# Editing a minibinder against a Thalassomonas glyoxalase-family protein

The starting design is a helical minibinder of 83 residues, set against a glyoxalase/bleomycin resistance/dioxygenase family protein from Thalassomonas.

Target sequence: MKKVKLKPLILSALFGFSALSQAAAHSAGKAGKNTGCFDDISLPESFIAFDSGFDSELAAWYQQVFQLETVKTFTFPDGNTKGILMKRGHFVVEVFNKKALTEAAEKIPDKPGIMKFGFFTRAKLPQLQTCLQQHGIKAPRIFQDTNLAAGLLLVVDPEGNMFEIISPD

Starting design: MLSREEKVEKLLEIAELLRQGRSEEAAAELRRLSDASPLNDEVKEAAYEAADQRFPDDIDAKEKFFLLLYRHGRQQERRRRRR

Predicted complex (target, then binder):
């Protein structure tokens, strides 16, 4: 027996017996208690879809602001609905322009539904805010969120939908 | 006719209603205030700053306050364009 020079024991003590590695493996093993229905699919992209009025410029706004490329356009047979699907990278936006949608009543907070969407990305928020405002885009406030350890730049589209740019530091 | 300071105080009362989850009352008060006395951008900006001082850690209330004021202003502007 060469002492093994404690090399195997040292390696076992340094790596193989670390509670950190074993705890992570045990946590992964227990994730299978859920339904499991989504376990075998990847979720590489998500998208957001807006309903808007027939003559709304909302699609053009998102396309110009984010430099989105048109993926596809739709015109439904009765001519009452148009749609456009746009993307850049992993950000995907769909807008439906519908004759059935009239100007809605005042949108009031605290109703069930989607409140906002956002991006977790590193950005110099004061500089971004200034640039957006110079282009007439409402980006009125930067908040500091201690729970996220991040800054939140509030941005509002022409129809009053809100999104945030969320940047650490 | 309300002074600038009186408008800001009324807007802070509206922000407090939003913080309490009384959003329909807040919207109704905003309509009454706006109908009685115009709310220009200087008044709104002062109210946002006052809300930051009054609720420094309540980001939810401040976001709701901004959205309520912005959406109200957009709807009033759309009505003017259609007329």
């Amino acid at each position: 027996m060469k002492k093994v020079k404690l090399k195997p024991l040292i390696l076992s003590a340094l790596f193989g017996f670390s509670a950190l590695s074993q705890a992570a493996a045990h946590s992964a093993g227990k994730a299978g208690k859920n339904t499991g229905c989504f376990d075998d699919i990847s979720l590489p992209e998500s998208f957001i879809a807006f309903d808007s009025g027939f003559d709304s410029e909302l699609a053009a706004w998102y396309q110009q602001v984010f430099q989105l490329e048109t993926v596809k356009t739709f015109t439904f047979p009765d001519g009452n609905t148009k749609g456009i699907l746009m993307k850049r990278g992993h950000f995907v936006v769909e807008v439906f322009n519908k004759k059935a949608l009239t100007e809605a009543a005042e949108k009031i907070p605290d109703k069930p539904g989607i409140m906002k969407f956002g991006f977790f990305t590193r950005a110099k928020l004061p500089q971004l805010q200034t640039c957006l405002q110079q282009h007439g885009i409402k980006a009125p406030r930067i908040f500091q969120d201690t729970n996220l350890a991040a800054g939140l730049l509030l941005v509002v589209d022409p129809e009053g939908n809100m999104f945030e740019i969320i940047s650490p530091d | 006719m309300l002074s600038r300071e009186e408008k800001v105080e009324k807007l802070l009362e509206i922000a407090e209603l939003l913080r309490q989850g009384r959003s329909e009352e807040a919207a109704a008060e905003l309509r009454r205030l706006s109908d009685a006395s115009p709310l220009n951008d200087e008044v709104k900006e002062a109210a946002y700053e006052a809300a930051d001082q009054r609720f420094p850690d309540d980001i939810d209330a401040k976001e709701k306050f901004f959205l309520l004021l912005y959406r109200h202003g957009r709807q009033q502007e759309r009505r003017r364009r259609r007329r």

The binder's helix 4 lies across target strands bearing Phe143, Leu154, Val156 and Met162. Helix 2 meets the target loop from Glu106 to Lys111, and helix 3 faces the target's Arg141. All structures and outcomes here come from computation rather than experiment.

Each trial edits the incumbent, the best design so far, and is compared with it. Edited residues are the binder's, and their contact partners are the target's.

## Trial 1: Ile59→Glu + Leu67→Ala

Problem: On helix 4, Ile59 rests against the target's Phe143 and Asp145, and Leu67 against Met162. After Ile59→Glu + Leu67→Ala, how well is the binder predicted to bind?

Solution: Probably less well than before, so the incumbent stays. No reliable bound arrangement emerges. Placing an acid near Asp145 may be costly, but this trial cannot separate the edits.

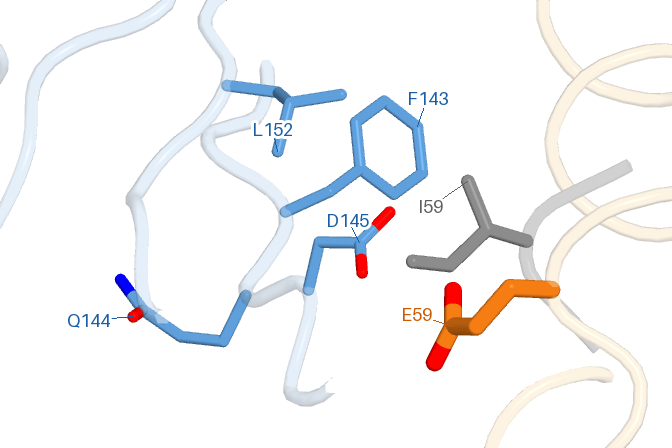
Ile59→Glu near the target's Phe143, Asp145 and Leu152, with the old side chain gray, the new one orange and target residues blue. Only one of the repeated predictions is pictured each time, with dashes for its possible hydrogen bonds; the text counts only contacts that most of the models share.

## Trial 2: Ser23→Gly + Glu49→Asp

Problem: Ser23, on helix 2, hydrogen-bonds to the target's Asp110; Glu49, on helix 3, only grazes Arg141. Does Ser23→Gly + Glu49→Asp leave the target bound more firmly in the model?

Solution: Yes, more firmly, and both edits are kept. Gly23 bonds to Asp110 through its backbone, Asp49 forms a salt bridge with Arg141, and the binder's Leu18 gains contact with Pro109. Either closer approach to the loop or the new charge pair could be responsible.

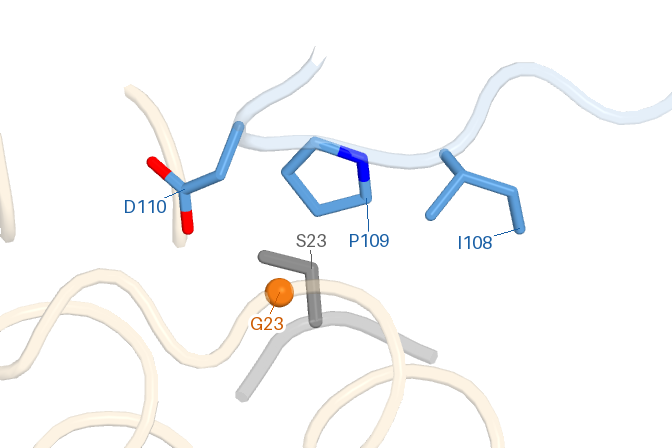
Ser23→Gly beside the target's Ile108, Pro109 and Asp110.

## Trial 3: Glu24→Phe

Problem: Glu24, on helix 2, lies against the target's Ile108 and Lys111 and forms a salt bridge with the lysine. How would you characterise the predicted outcome of Glu24→Phe?

Solution: Impaired binding is predicted, and Glu24 stays. Phenylalanine touches both partners but cannot pair with a charge, and the binder's Leu18 and Leu68 lose Pro109. Contacts gained elsewhere apparently fail to compensate.

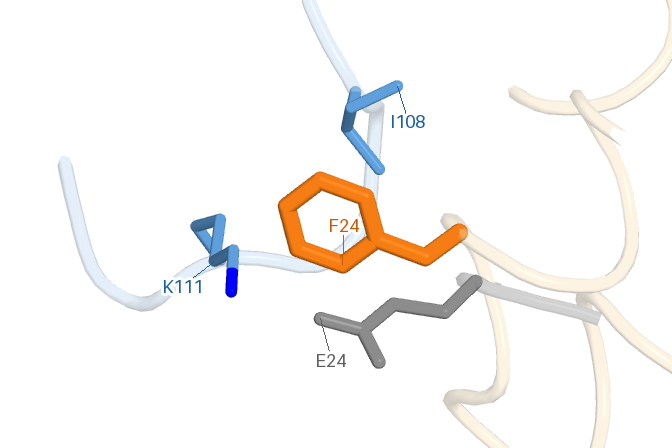
Glu24→Phe with the target's Ile108 and Lys111.

## Trial 4: Ile59→Val + Glu63→Tyr

Problem: Ile59 touches the target's Asp145. Glu63, a turn along helix 4, pairs with Lys116 and touches Phe143, Leu154 and Met162, though it sits near the acidic Glu164. After Ile59→Val + Glu63→Tyr, does predicted binding go down?

Solution: Yes, it goes down, and neither edit is kept. The model finds no dependable placement for the binder. Tyrosine cannot make the salt bridge and valine has less reach; either might matter.

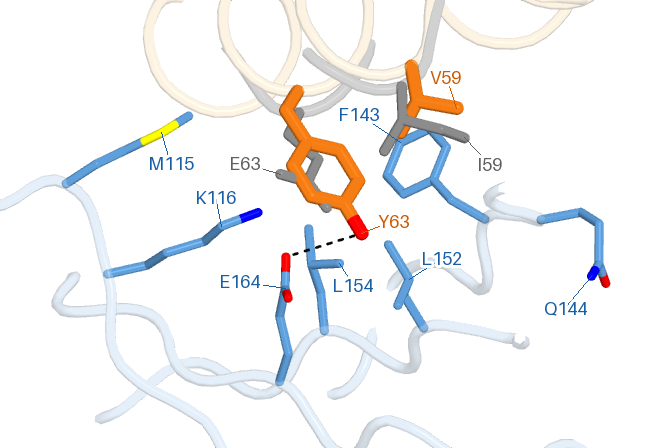
Glu63→Tyr and Ile59→Val among the target's Lys116, Phe143, Leu154 and Glu164.

## Trial 5: Tyr48→Leu

Problem: Tyr48, on helix 3, leans on the target's Arg141. Is the Tyr48→Leu variant predicted to bind more strongly?

Solution: Yes, it appears to bind more strongly and becomes the incumbent. Leucine hardly reaches Arg141, but the binder's Asp52 now meets Phe143, Lys64 meets Pro109 and Phe66 meets Met162. Removing the ring may let neighbouring residues settle closer.

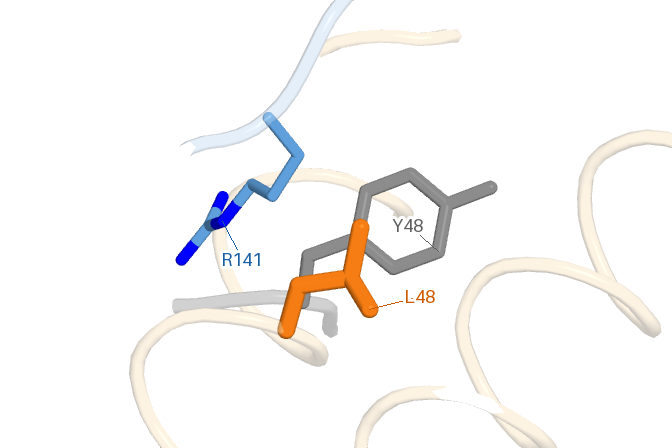
Tyr48→Leu next to the target's Arg141.

## Trial 6: Arg74→Ile

Problem: Arg74, on helix 4, hydrogen-bonds to the backbone of the target's Pro158 and touches both Pro158 and Glu159. In which direction does Arg74→Ile push predicted binding?

Solution: Upward, and the edit is carried forward. Isoleucine gives up the hydrogen bond and simply sits against Pro158. A compact nonpolar side chain probably suits the proline ring better than a long, flexible, charged one.

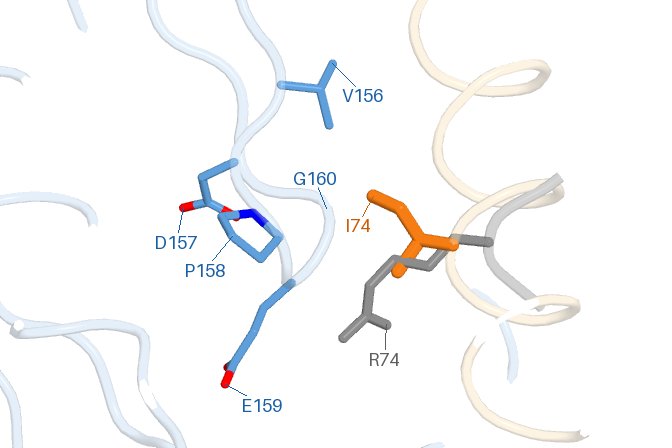
Arg74→Ile by the target's Pro158 and Glu159.

## Trial 7: Tyr70→Gln + Arg71→Asp + Ile74→Thr

Problem: On helix 4, Tyr70 touches the target's Ala139 and Val156, and Ile74 touches Pro158. Arg71 bonds to the Gly160 backbone and lies against the similarly charged Lys107. After Tyr70→Gln + Arg71→Asp + Ile74→Thr, how well is the binder expected to bind?

Solution: Probably better than before, and all three edits enter the incumbent. Gln70 hydrogen-bonds to the Lys138 backbone and Asp71 to the Lys107 backbone, while Thr74 only brushes Pro158. The new bonds and relief of charge repulsion are plausible causes, though no edit is isolated.

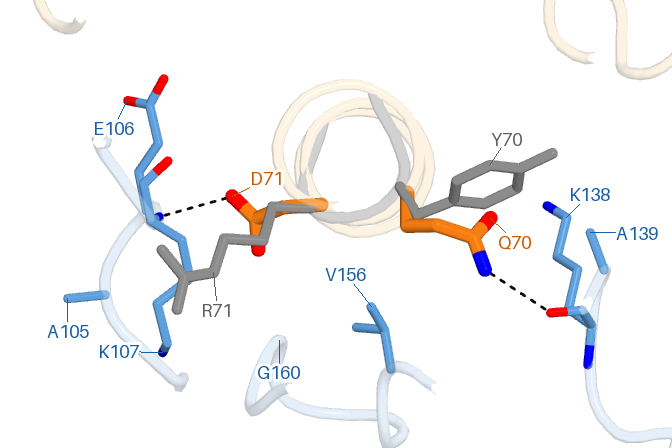
Arg71→Asp and Tyr70→Gln with the target's Lys107, Lys138, Val156 and Gly160.

## Trial 8: Gly23→Asp + Arg78→Leu

Problem: Gly23 bonds through its backbone to the target's Asp110. Arg78, on helix 4, touches Glu103 and bonds to the backbones of Ala104 and Pro158. Does Gly23→Asp + Arg78→Leu give a firmer predicted hold?

Solution: No, a far weaker one, so the incumbent stands. Asp23 brings negative charge up to Asp110, and the backbone bonds from binder residues 22 and 23 disappear. Leu78 loses both of arginine's hydrogen bonds. Both changes could contribute.

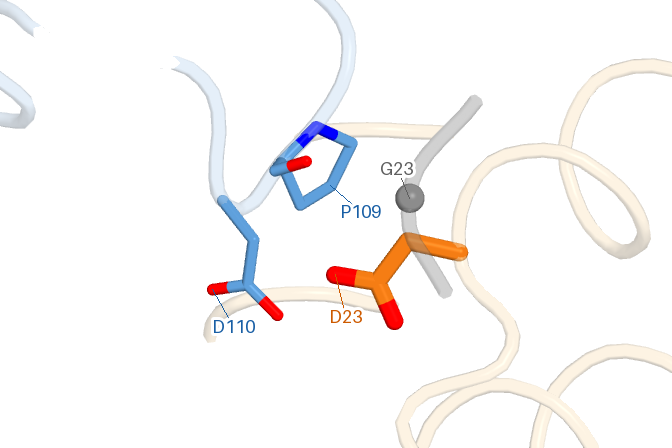
Gly23→Asp beside the target's Pro109 and Asp110.

## Trial 9: Gly23→Tyr

Problem: Gly23 starts helix 2, its backbone bonded to the target's Asp110. What binding outcome would you predict for Gly23→Tyr alone?

Solution: Greatly impaired binding is predicted, and glycine stays. Tyrosine scarcely contacts Asp110, both backbone bonds to it vanish, and the binder's Leu18 leaves Pro109. Since an uncharged residue also disrupts these contacts, the likely requirement here is minimal size.

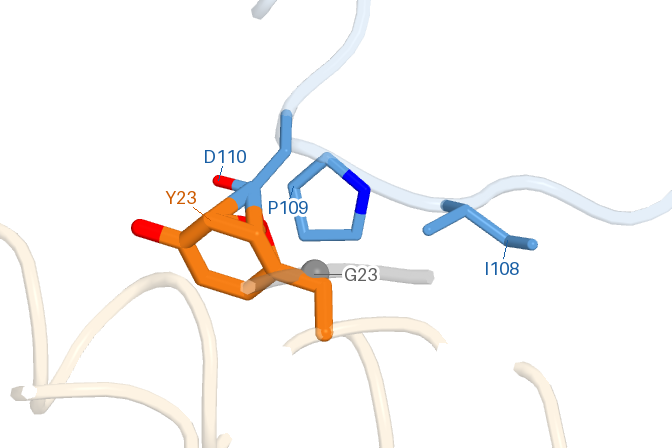
Gly23→Tyr by the target's Ile108, Pro109 and Asp110.

## Trial 10: Leu48→Phe

Problem: Leu48, on helix 3, now makes a backbone hydrogen bond with the target's Arg141. Does computed binding fall after Leu48→Phe?

Solution: Yes, it falls, and leucine is retained. Phenylalanine lies against Arg141 as tyrosine did, and the backbone bond is lost. Both aromatic residues trail leucine, which suggests that a ring here hinders the fit.

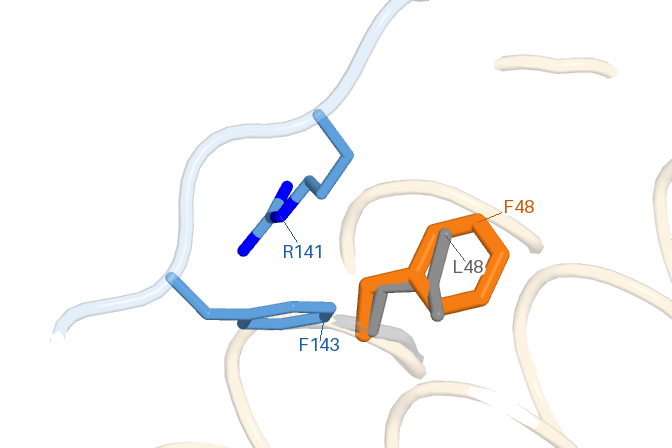
Leu48→Phe near the target's Arg141 and Phe143.

## Trial 11: Thr74→Ile

Problem: Thr74, on helix 4, makes only glancing contact with the target's Pro158. Is the Thr74→Ile variant predicted to bind more strongly?

Solution: Yes, it appears stronger and becomes the incumbent. Isoleucine restores contact with the proline, probably through its larger nonpolar surface. Trial 7 therefore seems to have gained despite its threonine: a favorable group of edits can conceal an unfavorable one.

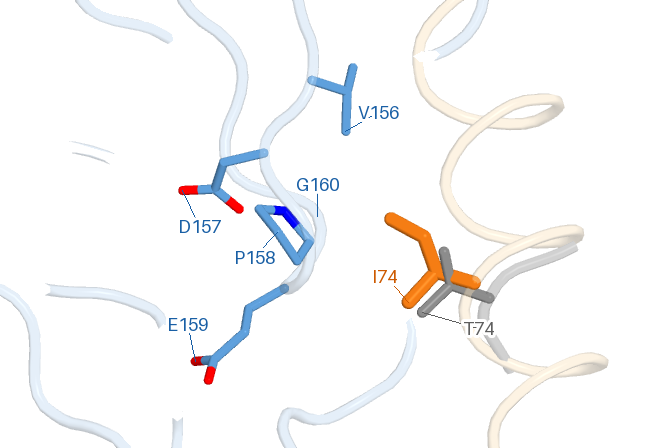
Thr74→Ile at the target loop containing Pro158.

## Trial 12: Asp41→Ser

Problem: Asp41, on helix 3, forms a salt bridge with the target's Lys138. Which way does Asp41→Ser move modelled binding?

Solution: Nowhere much; it stays about level, and the incumbent keeps Asp41. Serine makes no lasting target contact. The bridge seems to add little, perhaps because water competes well for these charges.

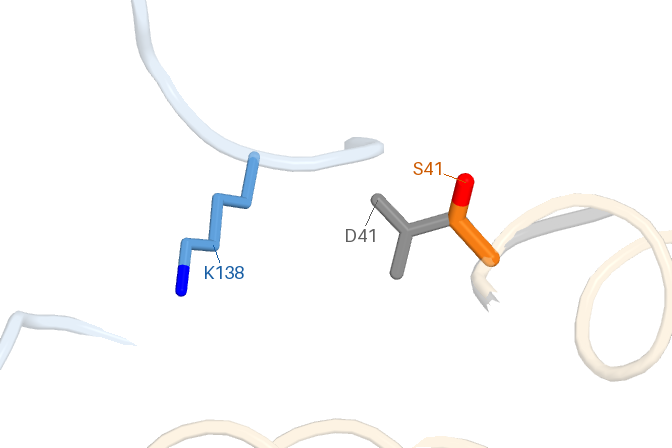
Asp41→Ser with the target's Lys138.

## Trial 13: Leu18→Tyr + Asp71→His

Problem: Leu18, on helix 1, rests on the target's Pro109. Asp71 touches Glu106 and Lys107 and bonds to the latter's backbone. After Leu18→Tyr + Asp71→His, how well is the binder predicted to bind?

Solution: Probably less well than before, so both edits are dropped. Tyr18 shifts to Asp110, and the binder's Arg22 loses its backbone bond there. His71 bonds to the Gly160 backbone instead, as arginine did. Either change might loosen the hold on the Lys107–Asp110 stretch.

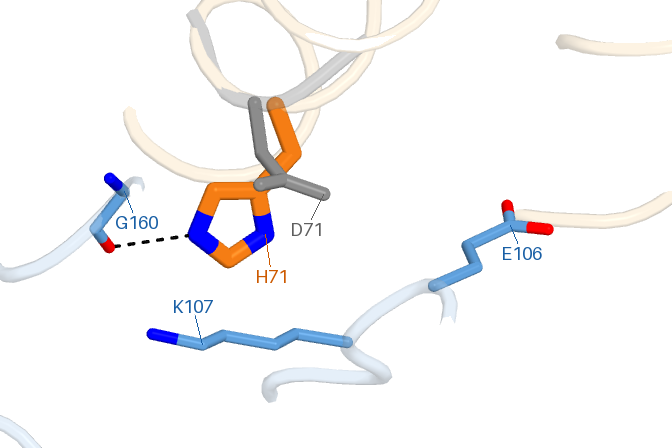
Asp71→His among the target's Glu106, Lys107 and Gly160.

## Trial 14: Asp52→Ser + Ile59→Ala

Problem: Asp52, on helix 3, contacts the target's Phe143, while Ile59 lies against Asp145 and Leu152. Would you expect Asp52→Ser + Ile59→Ala to leave the target bound more firmly?

Solution: No, less firmly in the prediction, and the incumbent is unchanged. Both smaller side chains barely reach the target. Lost packing is a reasonable explanation, though its division between the two is unknown.

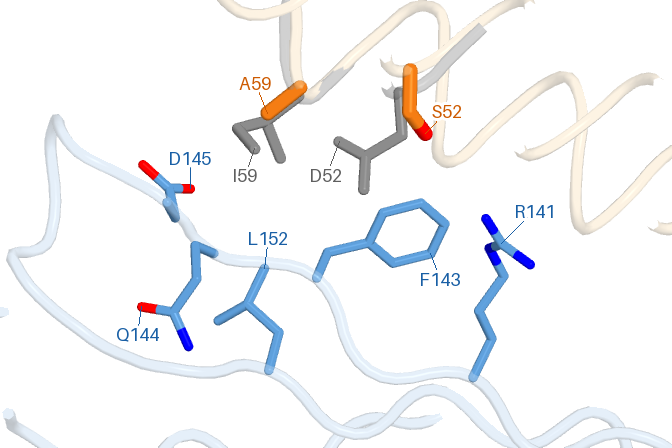
Ile59→Ala and Asp52→Ser near the target's Arg141, Phe143, Asp145 and Leu152.

## Trial 15: Leu18→Arg + Pro56→Arg + Lys62→Leu

Problem: Leu18 touches the target's Pro109, Pro56 in a binder loop skims Gln144, and Lys62 on helix 4 lies on Phe143. Characterise the predicted outcome of Leu18→Arg + Pro56→Arg + Lys62→Leu.

Solution: Predicted binding is greatly impaired, and none is kept. Arg18 forms a salt bridge with Asp110, but its Pro109 contact and the backbone bond from the binder's Arg22 are gone. Arg56 finds no stable partner, and Leu62 still touches Phe143. Disturbed packing at the target loop may be responsible, as may losing proline's rigidity.

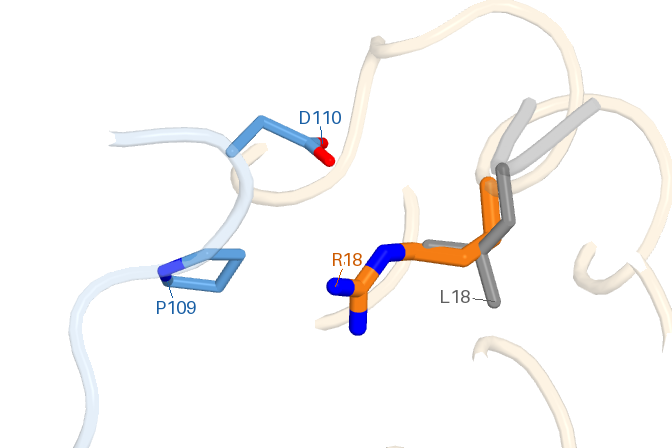
Leu18→Arg beside the target's Pro109 and Asp110.

## Trial 16: Leu67→Ala

Problem: Leu67, on helix 4, touches the target's Lys107, Val156 and Met162. After Leu67→Ala alone, does predicted binding go down?

Solution: No, it stays roughly level, and the incumbent keeps leucine. Alanine retains only Met162, so the other contacts seem dispensable. This points to Ile59→Glu as the likelier problem in trial 1, although the surrounding design has since changed.

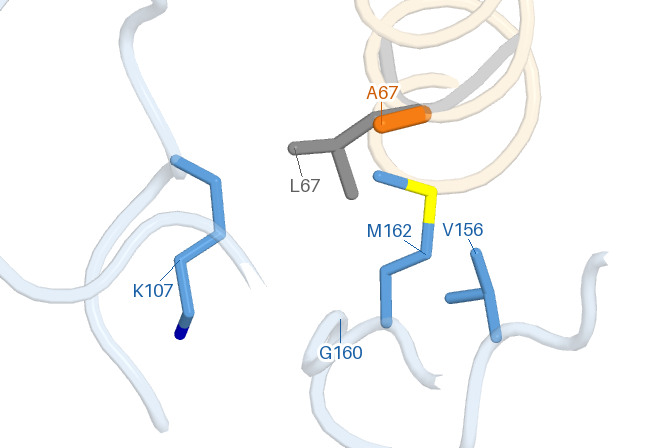
Leu67→Ala with the target's Lys107, Val156 and Met162.

## What this target wants from a binder

The best design overall comes from trial 11 and carries Ser23→Gly + Tyr48→Leu + Glu49→Asp + Tyr70→Gln + Arg71→Asp + Arg74→Ile. Its interface is confidently modelled, and its predicted binding is far better than the starting design's.

Final design: MLSREEKVEKLLEIAELLRQGRGEEAAAELRRLSDASPLNDEVKEAALDAADQRFPDDIDAKEKFFLLLQDHGIQQERRRRRR

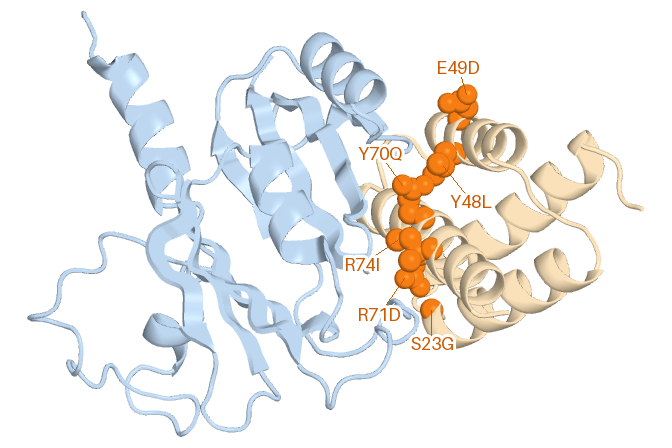
The whole final complex, with the target pale blue, the binder pale orange and side chains that differ from the start as orange spheres.

The predictions most clearly favor glycine at binder position 23, where the backbone meets the target's Asp110, and an acid at 24, near Lys111. They prefer leucine to an aromatic ring at 48, beside Arg141, and nonpolar isoleucine at 74, against Pro158.

With less certainty, because the edits came in groups, they favor the binder's Leu18 on Pro109, Asp49 paired with Arg141, and Gln70 and Asp71 bonding to the target backbone. The same caution applies to keeping the binder's Asp52, Ile59, Glu63 and Arg78. Its Phe66 lies across the target's nonpolar strand residues but is never varied, while positions 41 and 67 tolerate the smaller residues tried.

Above all, the predictions argue against bulk at position 23, aromatics at 24 and 48, and changes that cost the binder its close contact with the target's Pro109 and Asp110.